Nanobody mutations against a bacterial putative pre-16S rRNA nuclease

The surface this nanobody covers on a bacterial putative pre-16S rRNA nuclease is mostly helical, with a stretch of strand and a few loop residues. It mixes small and hydrophobic side chains with polar and charged ones.

Target sequence: MRRLGIDFGDKRIGIAISDPTGLIATGIAMIGKGETFEPDIREIKRLIKKYDGVAEIVVGMPKTLAGKTGPQAEKVMAFIEALKNEFKLNIVAWDERLTTAEAERGLIEAGLSREKRKRVIDQSAAAVILQSYLDRKRKP

Starting nanobody: QLQLVESGGGLVQAGGSLRLSCTASGSSLVMGWFRQGPGKEREFVAVITVFFGTTYYVDSVKGRFTISRDNAKNTLYLQMNSLKSEDTAVYYCAAMPLRYPHKAYWGKGTRVTVSS

Folding the sequences together gives this model.
């Protein structure tokens, strides 16, 4: 059964999907955010249908220091509620960390602007979120 | 552990071309090429995002070098054209793996020497 991963970012929504056996995540889309969730959810519906359905939707939950809610986390929670109202699927909020000091240091040394570094990492975030969830679920 | 194996280095005349290859043992988010010239610190050359193929280059190689990836083979390439003596360096493949930890892994490098 496939799973869908979502990175609800600042300006874009990253989408990833697993293979049919739920082992490997792949990034499949970046959706430009509208003022409301309806167009975003419509595109997510289209993608789910294109892949013949999913068993779960995994949404990255940003952490602040000490796990406290911030403005972005509140937006993510509102998005999750909209997904729950629209889909009769398990919607999983998943704690995410996508940082490695060595990789980001390499991008800094390359002279990529903060904006470009963010774009490179953001293009990968949905796949990382989903893969992390799949790996934990597959404990031996 | 993500393993990276480079090949394709060698001696080439100025104005010539080489194609470097790097095969990765696992899935990556971002892959790239770095180089270290004699007496210099390692510097960025090019990077590609694995899922959407977005590329970035250092200015000195734009228009001469092309980074690409074969998705099926998990293999990264650097096509180097119009080579100059200042491109002489050890070229390192780098990748950030899909799975945690997302730290960079490095190959052992392949030497490129551009003679005038």
């Amino acid at each position: 059964m496939r799973r869908l991963g979502i990175d609800f970012g600042d300006k874009r929504i990253g989408i990833a999907i697993s293979d049919p056996t739920g082992l490997i995540a792949t990034g499949i889309a970046m959706i430009g955010k509208g003022e409301t969730f309806e167009p975003d959810i419509r595109e997510i519906k289209r993608l789910i249908k294109k892949y013949d359905g999913v068993a779960e939707i995994v949404v990255g939950m940003p952490k602040t220091l000490a796990g406290k809610t911030g403005p972005q986390a509140e937006k993510v929670m509102a998005f999750i509620e909209a997904l729950k109202n629209e889909f009769k699927l398990n919607i999983v909020a998943w704690d995410e960390r996508l940082t490695t000091a060595e990789a980001e240091r390499g991008l800094i040394e390359a002279g990529l602007s903060r904006e470009k570094r963010k774009r490179v990492i953001d293009q990968s975030a949905a796949a990382v979120i989903l893969q992390s969830y799949l790996d934990r679920k597959r404990k031996p | 552990q993500l393993q990276l194996v480079e090949s394709g280095g060698g001696l080439v005349q100025a104005g010539g071309s080489l194609r470097l290859s790097c095969t990765a043992s696992g899935s990556s988010l971002v892959m790239g090429w770095f180089r270290q010239g004699p007496g210099k610190e390692r510097e960025f050359v090019a990077v590609i995002t694995v899922f959407f193929g977005t590329t970035y280059y250092v200015d000195s190689v734009k228009g001469r070098f092309t980074i690409s990836r074969d998705n099926a083979k998990n293999t990264l390439y650097l096509q180097m054209n119009s080579l100059k003596s200042e491109d002489t360096a050890v070229y390192y493949c780098a990748a950030m793996p899909l799975r945690y930890p997302h730290k960079a892994y490095w190959g052992k490098g392949t030497r490129v020497t551009v003679s005038s």

Numbering runs sequentially along each chain, with no antibody scheme. Every structure and outcome here is computed, not measured. Each round mutates the running best, initially the starting nanobody.

Round 1. Problem: Binder R99 forms a salt bridge with target D135 and lies near the like charge of target R138. For predicted binding, is R99K an upgrade or a downgrade? Solution: A large downgrade. The variant has no reliable placement on the target. Lysine keeps the charge, so arginine's reach or branched hydrogen-bonding tip probably matters.

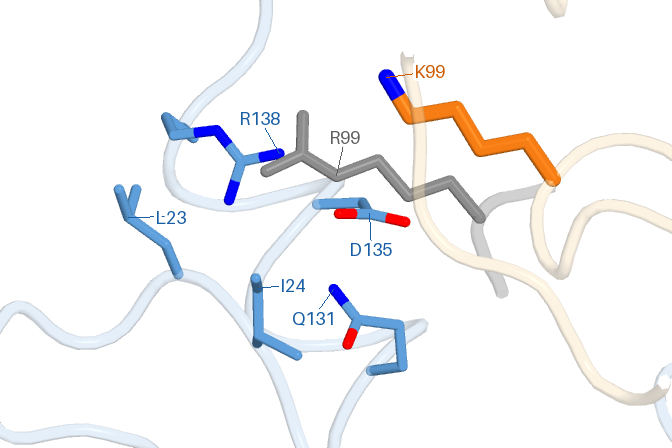
R99K near target L23, I24, Q131, D135 and R138, with the old side chain gray, the new one orange and target residues blue. Only one of the repeated predictions is pictured each time, with dashes for its possible hydrogen bonds; the text goes by what most predictions agree on, which may be fewer bonds.

Round 2. Problem: Binder L29 rests against target S124 and V128. Is the L29N variant predicted to bind more strongly or more weakly than the running best? Solution: Far more weakly. The binding mode becomes uncertain, and a polar amide likely suits this partly hydrophobic helix face poorly.

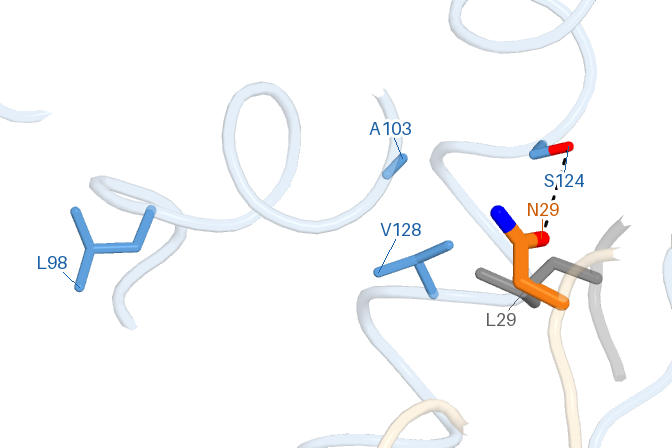
L29N with target L98, A103, S124 and V128.

Round 3. Problem: Binder T54 hydrogen-bonds to target Q123. Statement: T54K would impair predicted recognition of the target. True? Solution: Not true; it improves greatly, and T54K joins the running best. The lysine lies against Q123 without that hydrogen bond. Binder F34, F44 and Y56 gain contacts with target L112, K116 and R119, respectively, while some others lapse. The benefit may come from this wider adjustment more than from lysine itself.

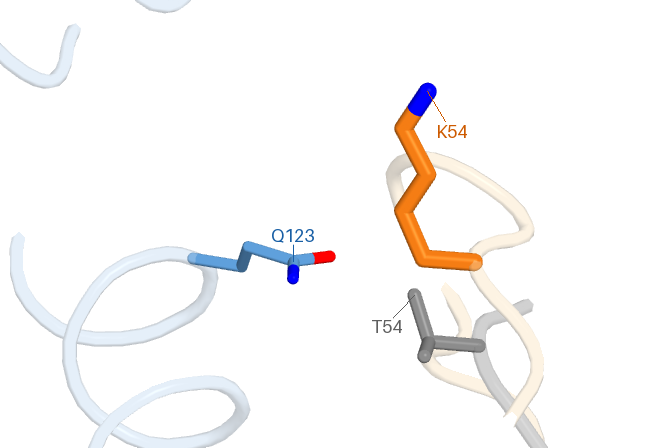
T54K beside target Q123.

Round 4. Problem: Binder F52 covers the target strand from G27 to M30, along with target Q123. Does F52L strengthen or weaken the modelled complex? Solution: It weakens it greatly, leaving no trustworthy docking. A broad, flat ring probably covers the strand in a way leucine cannot.

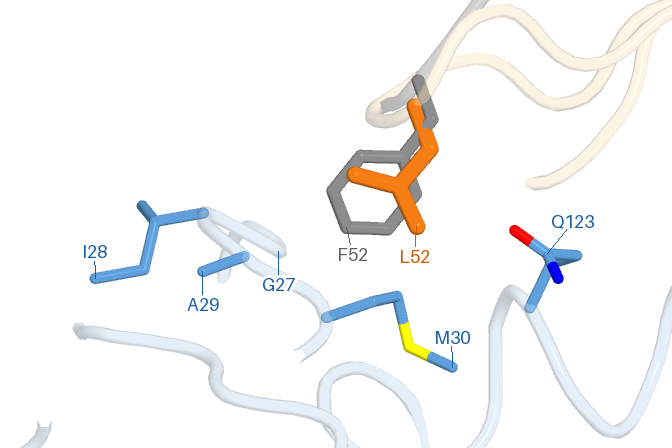
F52L with target G27, I28, A29, M30 and Q123.

Round 5. Problem: Binder L98 sits against target A127 and Q131. Is L98V an upgrade or a downgrade for computed binding? Solution: A large downgrade. Valine keeps Q131 but loses A127, and neighboring loop contacts rearrange. It seems too short to fill the space against this helix.

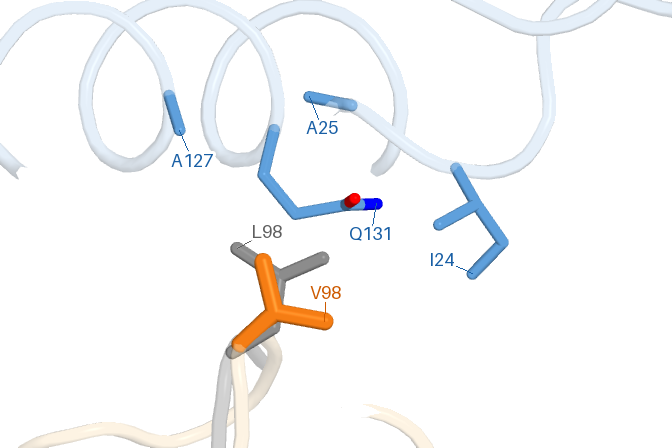
Binder L98V with target I24, A25, A127 and Q131.

Round 6. Problem: Binder L29 now touches only target V128. Is the L29I variant expected to be a stronger or weaker binder than the running best? Solution: Stronger, and L29I is carried forward. Isoleucine reaches target S124 as well as V128, suggesting that its branching fits better while preserving hydrophobic character.

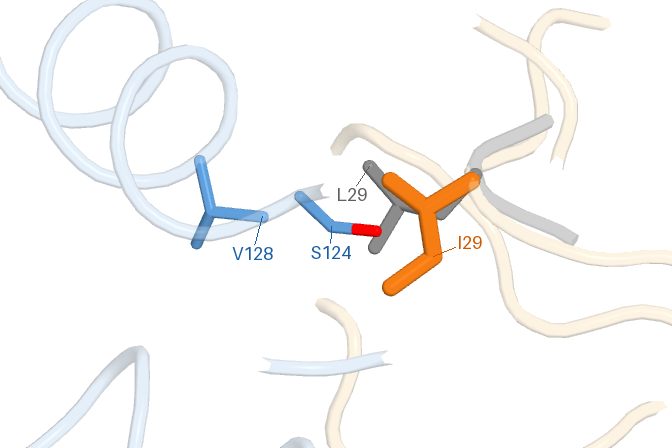
L29I beside target S124 and V128.

Round 7. Problem: Binder V30 contacts target V120, while binder Y56 lies against target K116 and R119 and hydrogen-bonds to Q123. Statement: V30L+Y56R would impair predicted recognition. True? Solution: True, and severely. The nanobody docks differently, with L30 against target A103, E104 and L107, and R56 in a salt bridge with target E104. Added bulk or charge may disfavor the earlier arrangement, but neither mutation is tested alone.

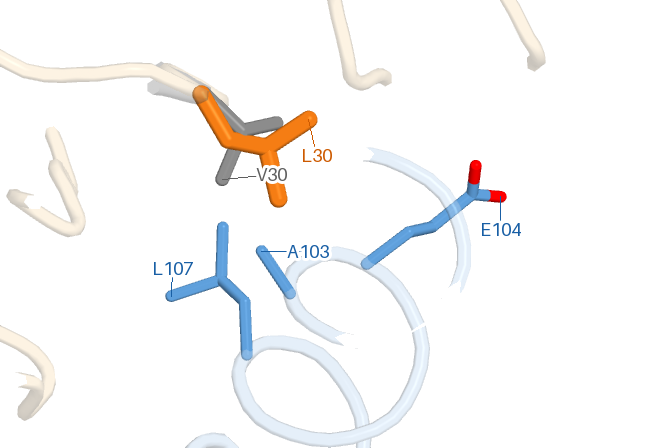
V30L near target A103, E104 and L107, with the old binder laid onto the new pose.

Round 8. Problem: Binder S27 grazes target I24, and binder H102 rests on target E102. Does S27W+H102T strengthen or weaken the predicted complex? Solution: It weakens it sharply. No dependable structure emerges, so contacts cannot show whether the bulky tryptophan, the shorter threonine or both are responsible.

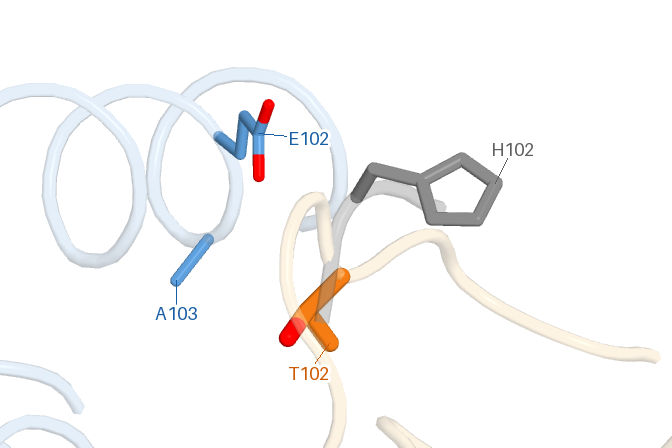
H102T near target E102 and A103, with the variant laid onto the earlier design's pose.

Round 9. Problem: Binder M96 contacts target A103, G106 and L107; binder L98 contacts target I24, A127, V128 and Q131. For predicted binding, is M96G+L98I an upgrade or a downgrade? Solution: A large downgrade, with the nanobody's position left uncertain. Removing one hydrophobic side chain and reshaping another probably disrupts packing against the helices, though their effects cannot be separated.

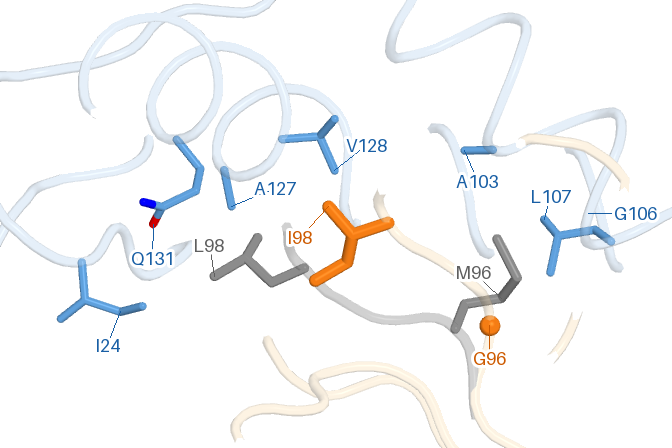
M96G+L98I near target I24, A103, G106, L107, A127, V128 and Q131, with the variant laid onto the earlier design's pose.

Round 10. Problem: Binder K54 touches target Q123, and binder H102 touches target E102. Is the K54T+H102K variant predicted to be a stronger or weaker binder than the running best? Solution: Stronger, and both mutations stay, undoing T54K. Binder T54 regains its hydrogen bond to Q123, and K102 lies against E102. Opposite charges may help there, although no salt bridge appears and neither mutation can take sole credit.

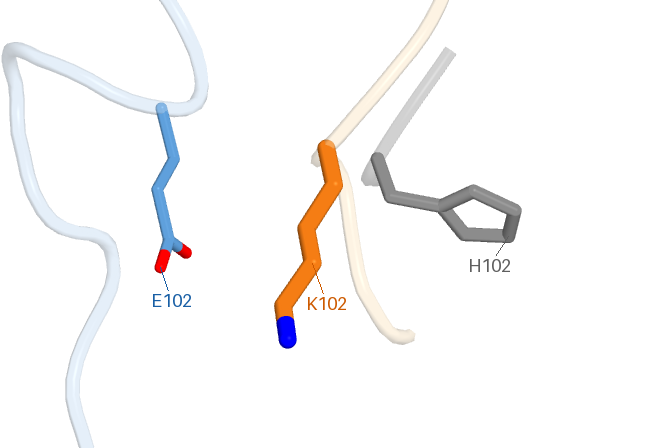
H102K beside target E102.

Round 11. Problem: Binder Y56 leans on target K116 and R119, while binder A104 just brushes target G106. Statement: Y56T+A104M would impair modelled recognition. True? Solution: Not true; it improves, and the pair enters the running best. Binder T56 keeps the K116 contact and hydrogen-bonds to R119, while M104 reaches target A110. The polar bond, the added hydrophobic contact or both could explain the gain.

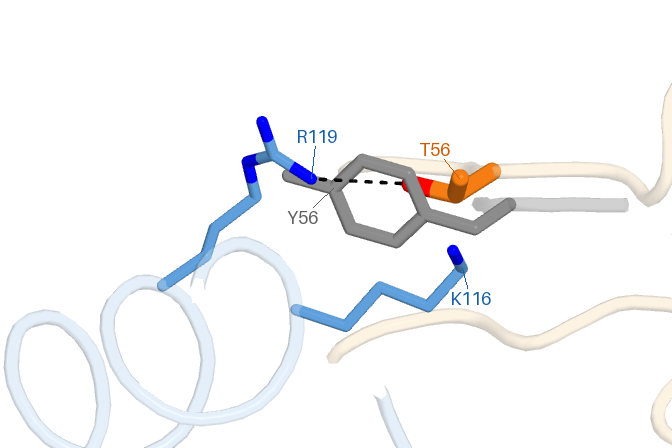
Y56T with target K116 and R119.

Round 12. Problem: Binder Y100 makes only glancing contact with target D135. Does Y100N strengthen or weaken the computed complex? Solution: Neither; it is about on par, and Y100 stays. Asparagine merely skims target E102, suggesting that this position contributes little with either side chain.

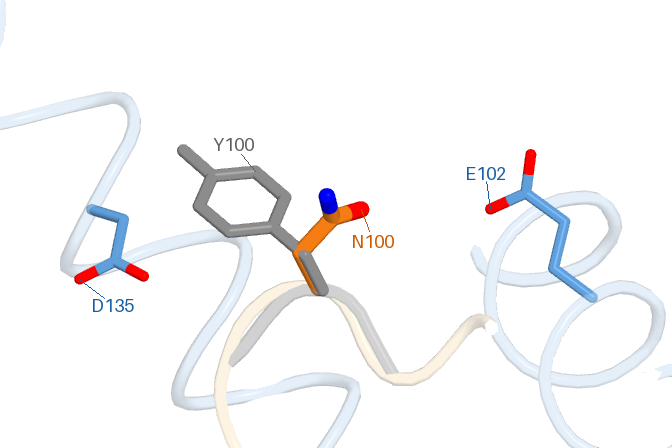
Y100N with target E102 and D135.

Round 13. Problem: Binder F51 bridges target strand residues T26 and G27 and helix residues S124 and A127. Is F51L an upgrade or a downgrade for expected binding? Solution: A large downgrade. Leucine retains only G27, so the ring is probably needed to span strand and helix.

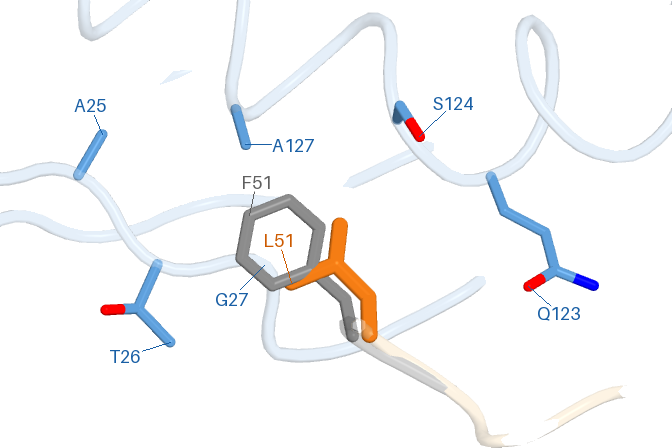
F51L with target A25, T26, G27, Q123, S124 and A127.

Round 14. Problem: Binder I29 nestles against target S124 and V128. Is the I29H variant a stronger or weaker predicted binder than the running best? Solution: Much weaker. Histidine touches and hydrogen-bonds to S124 but loses V128. As with asparagine, a polar group apparently cannot replace hydrophobic packing here.

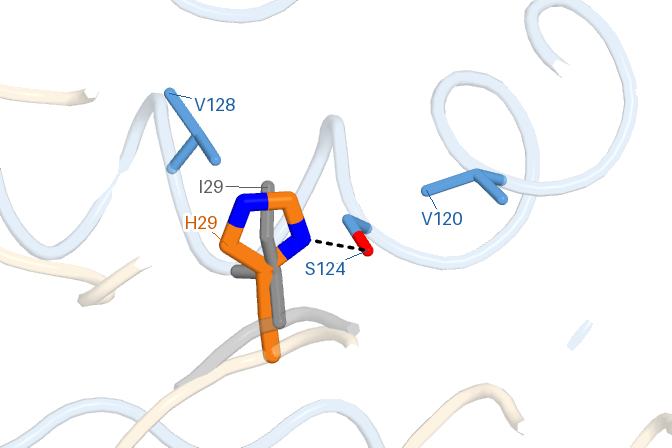
I29H with target V120, S124 and V128.

Round 15. Problem: Binder T56 touches target K116 and hydrogen-bonds to R119; binder L98 meets target A127, V128 and Q131. Statement: T56Y+L98G would impair predicted recognition. True? Solution: True, by a wide margin, and no convincing docking remains. Tyrosine is tolerated in earlier designs and even L98V is costly, so losing the leucine is the likelier cause, though this round does not isolate it.

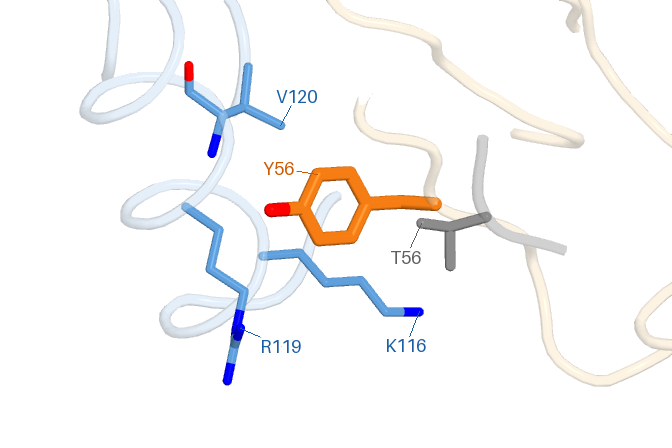
T56Y with target K116, R119 and V120.

The overall best is the round 11 design, which differs from the start by L29I+Y56T+H102K+A104M. It has a confidently modelled interface and is predicted to bind far better than the start.

Final nanobody: QLQLVESGGGLVQAGGSLRLSCTASGSSIVMGWFRQGPGKEREFVAVITVFFGTTTYVDSVKGRFTISRDNAKNTLYLQMNSLKSEDTAVYYCAAMPLRYPKKMYWGKGTRVTVSS

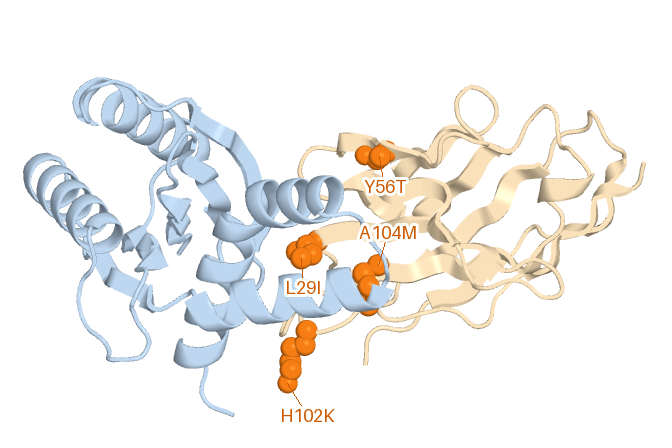
The final complex, with the target pale blue, the binder pale orange and side chains that differ from the start as orange spheres.

The predictions favor a hydrophobic center on the binder: aromatic F51 and F52 over the target strand, and I29 and L98 against the target helix around V128. Binder M96 and M104 extend the packing from target A103 to A110, though neither is tested alone.

Around that center, they favor arginine at binder position 99, facing target D135. The best design also has threonines at 54 and 56 hydrogen-bonding to target Q123 and R119, and lysine at 102 beside target E102, choices supported only by paired mutations. The changes to avoid are trading either ring for leucine, shortening binder L98, placing a polar residue at binder position 29, and replacing R99 with lysine.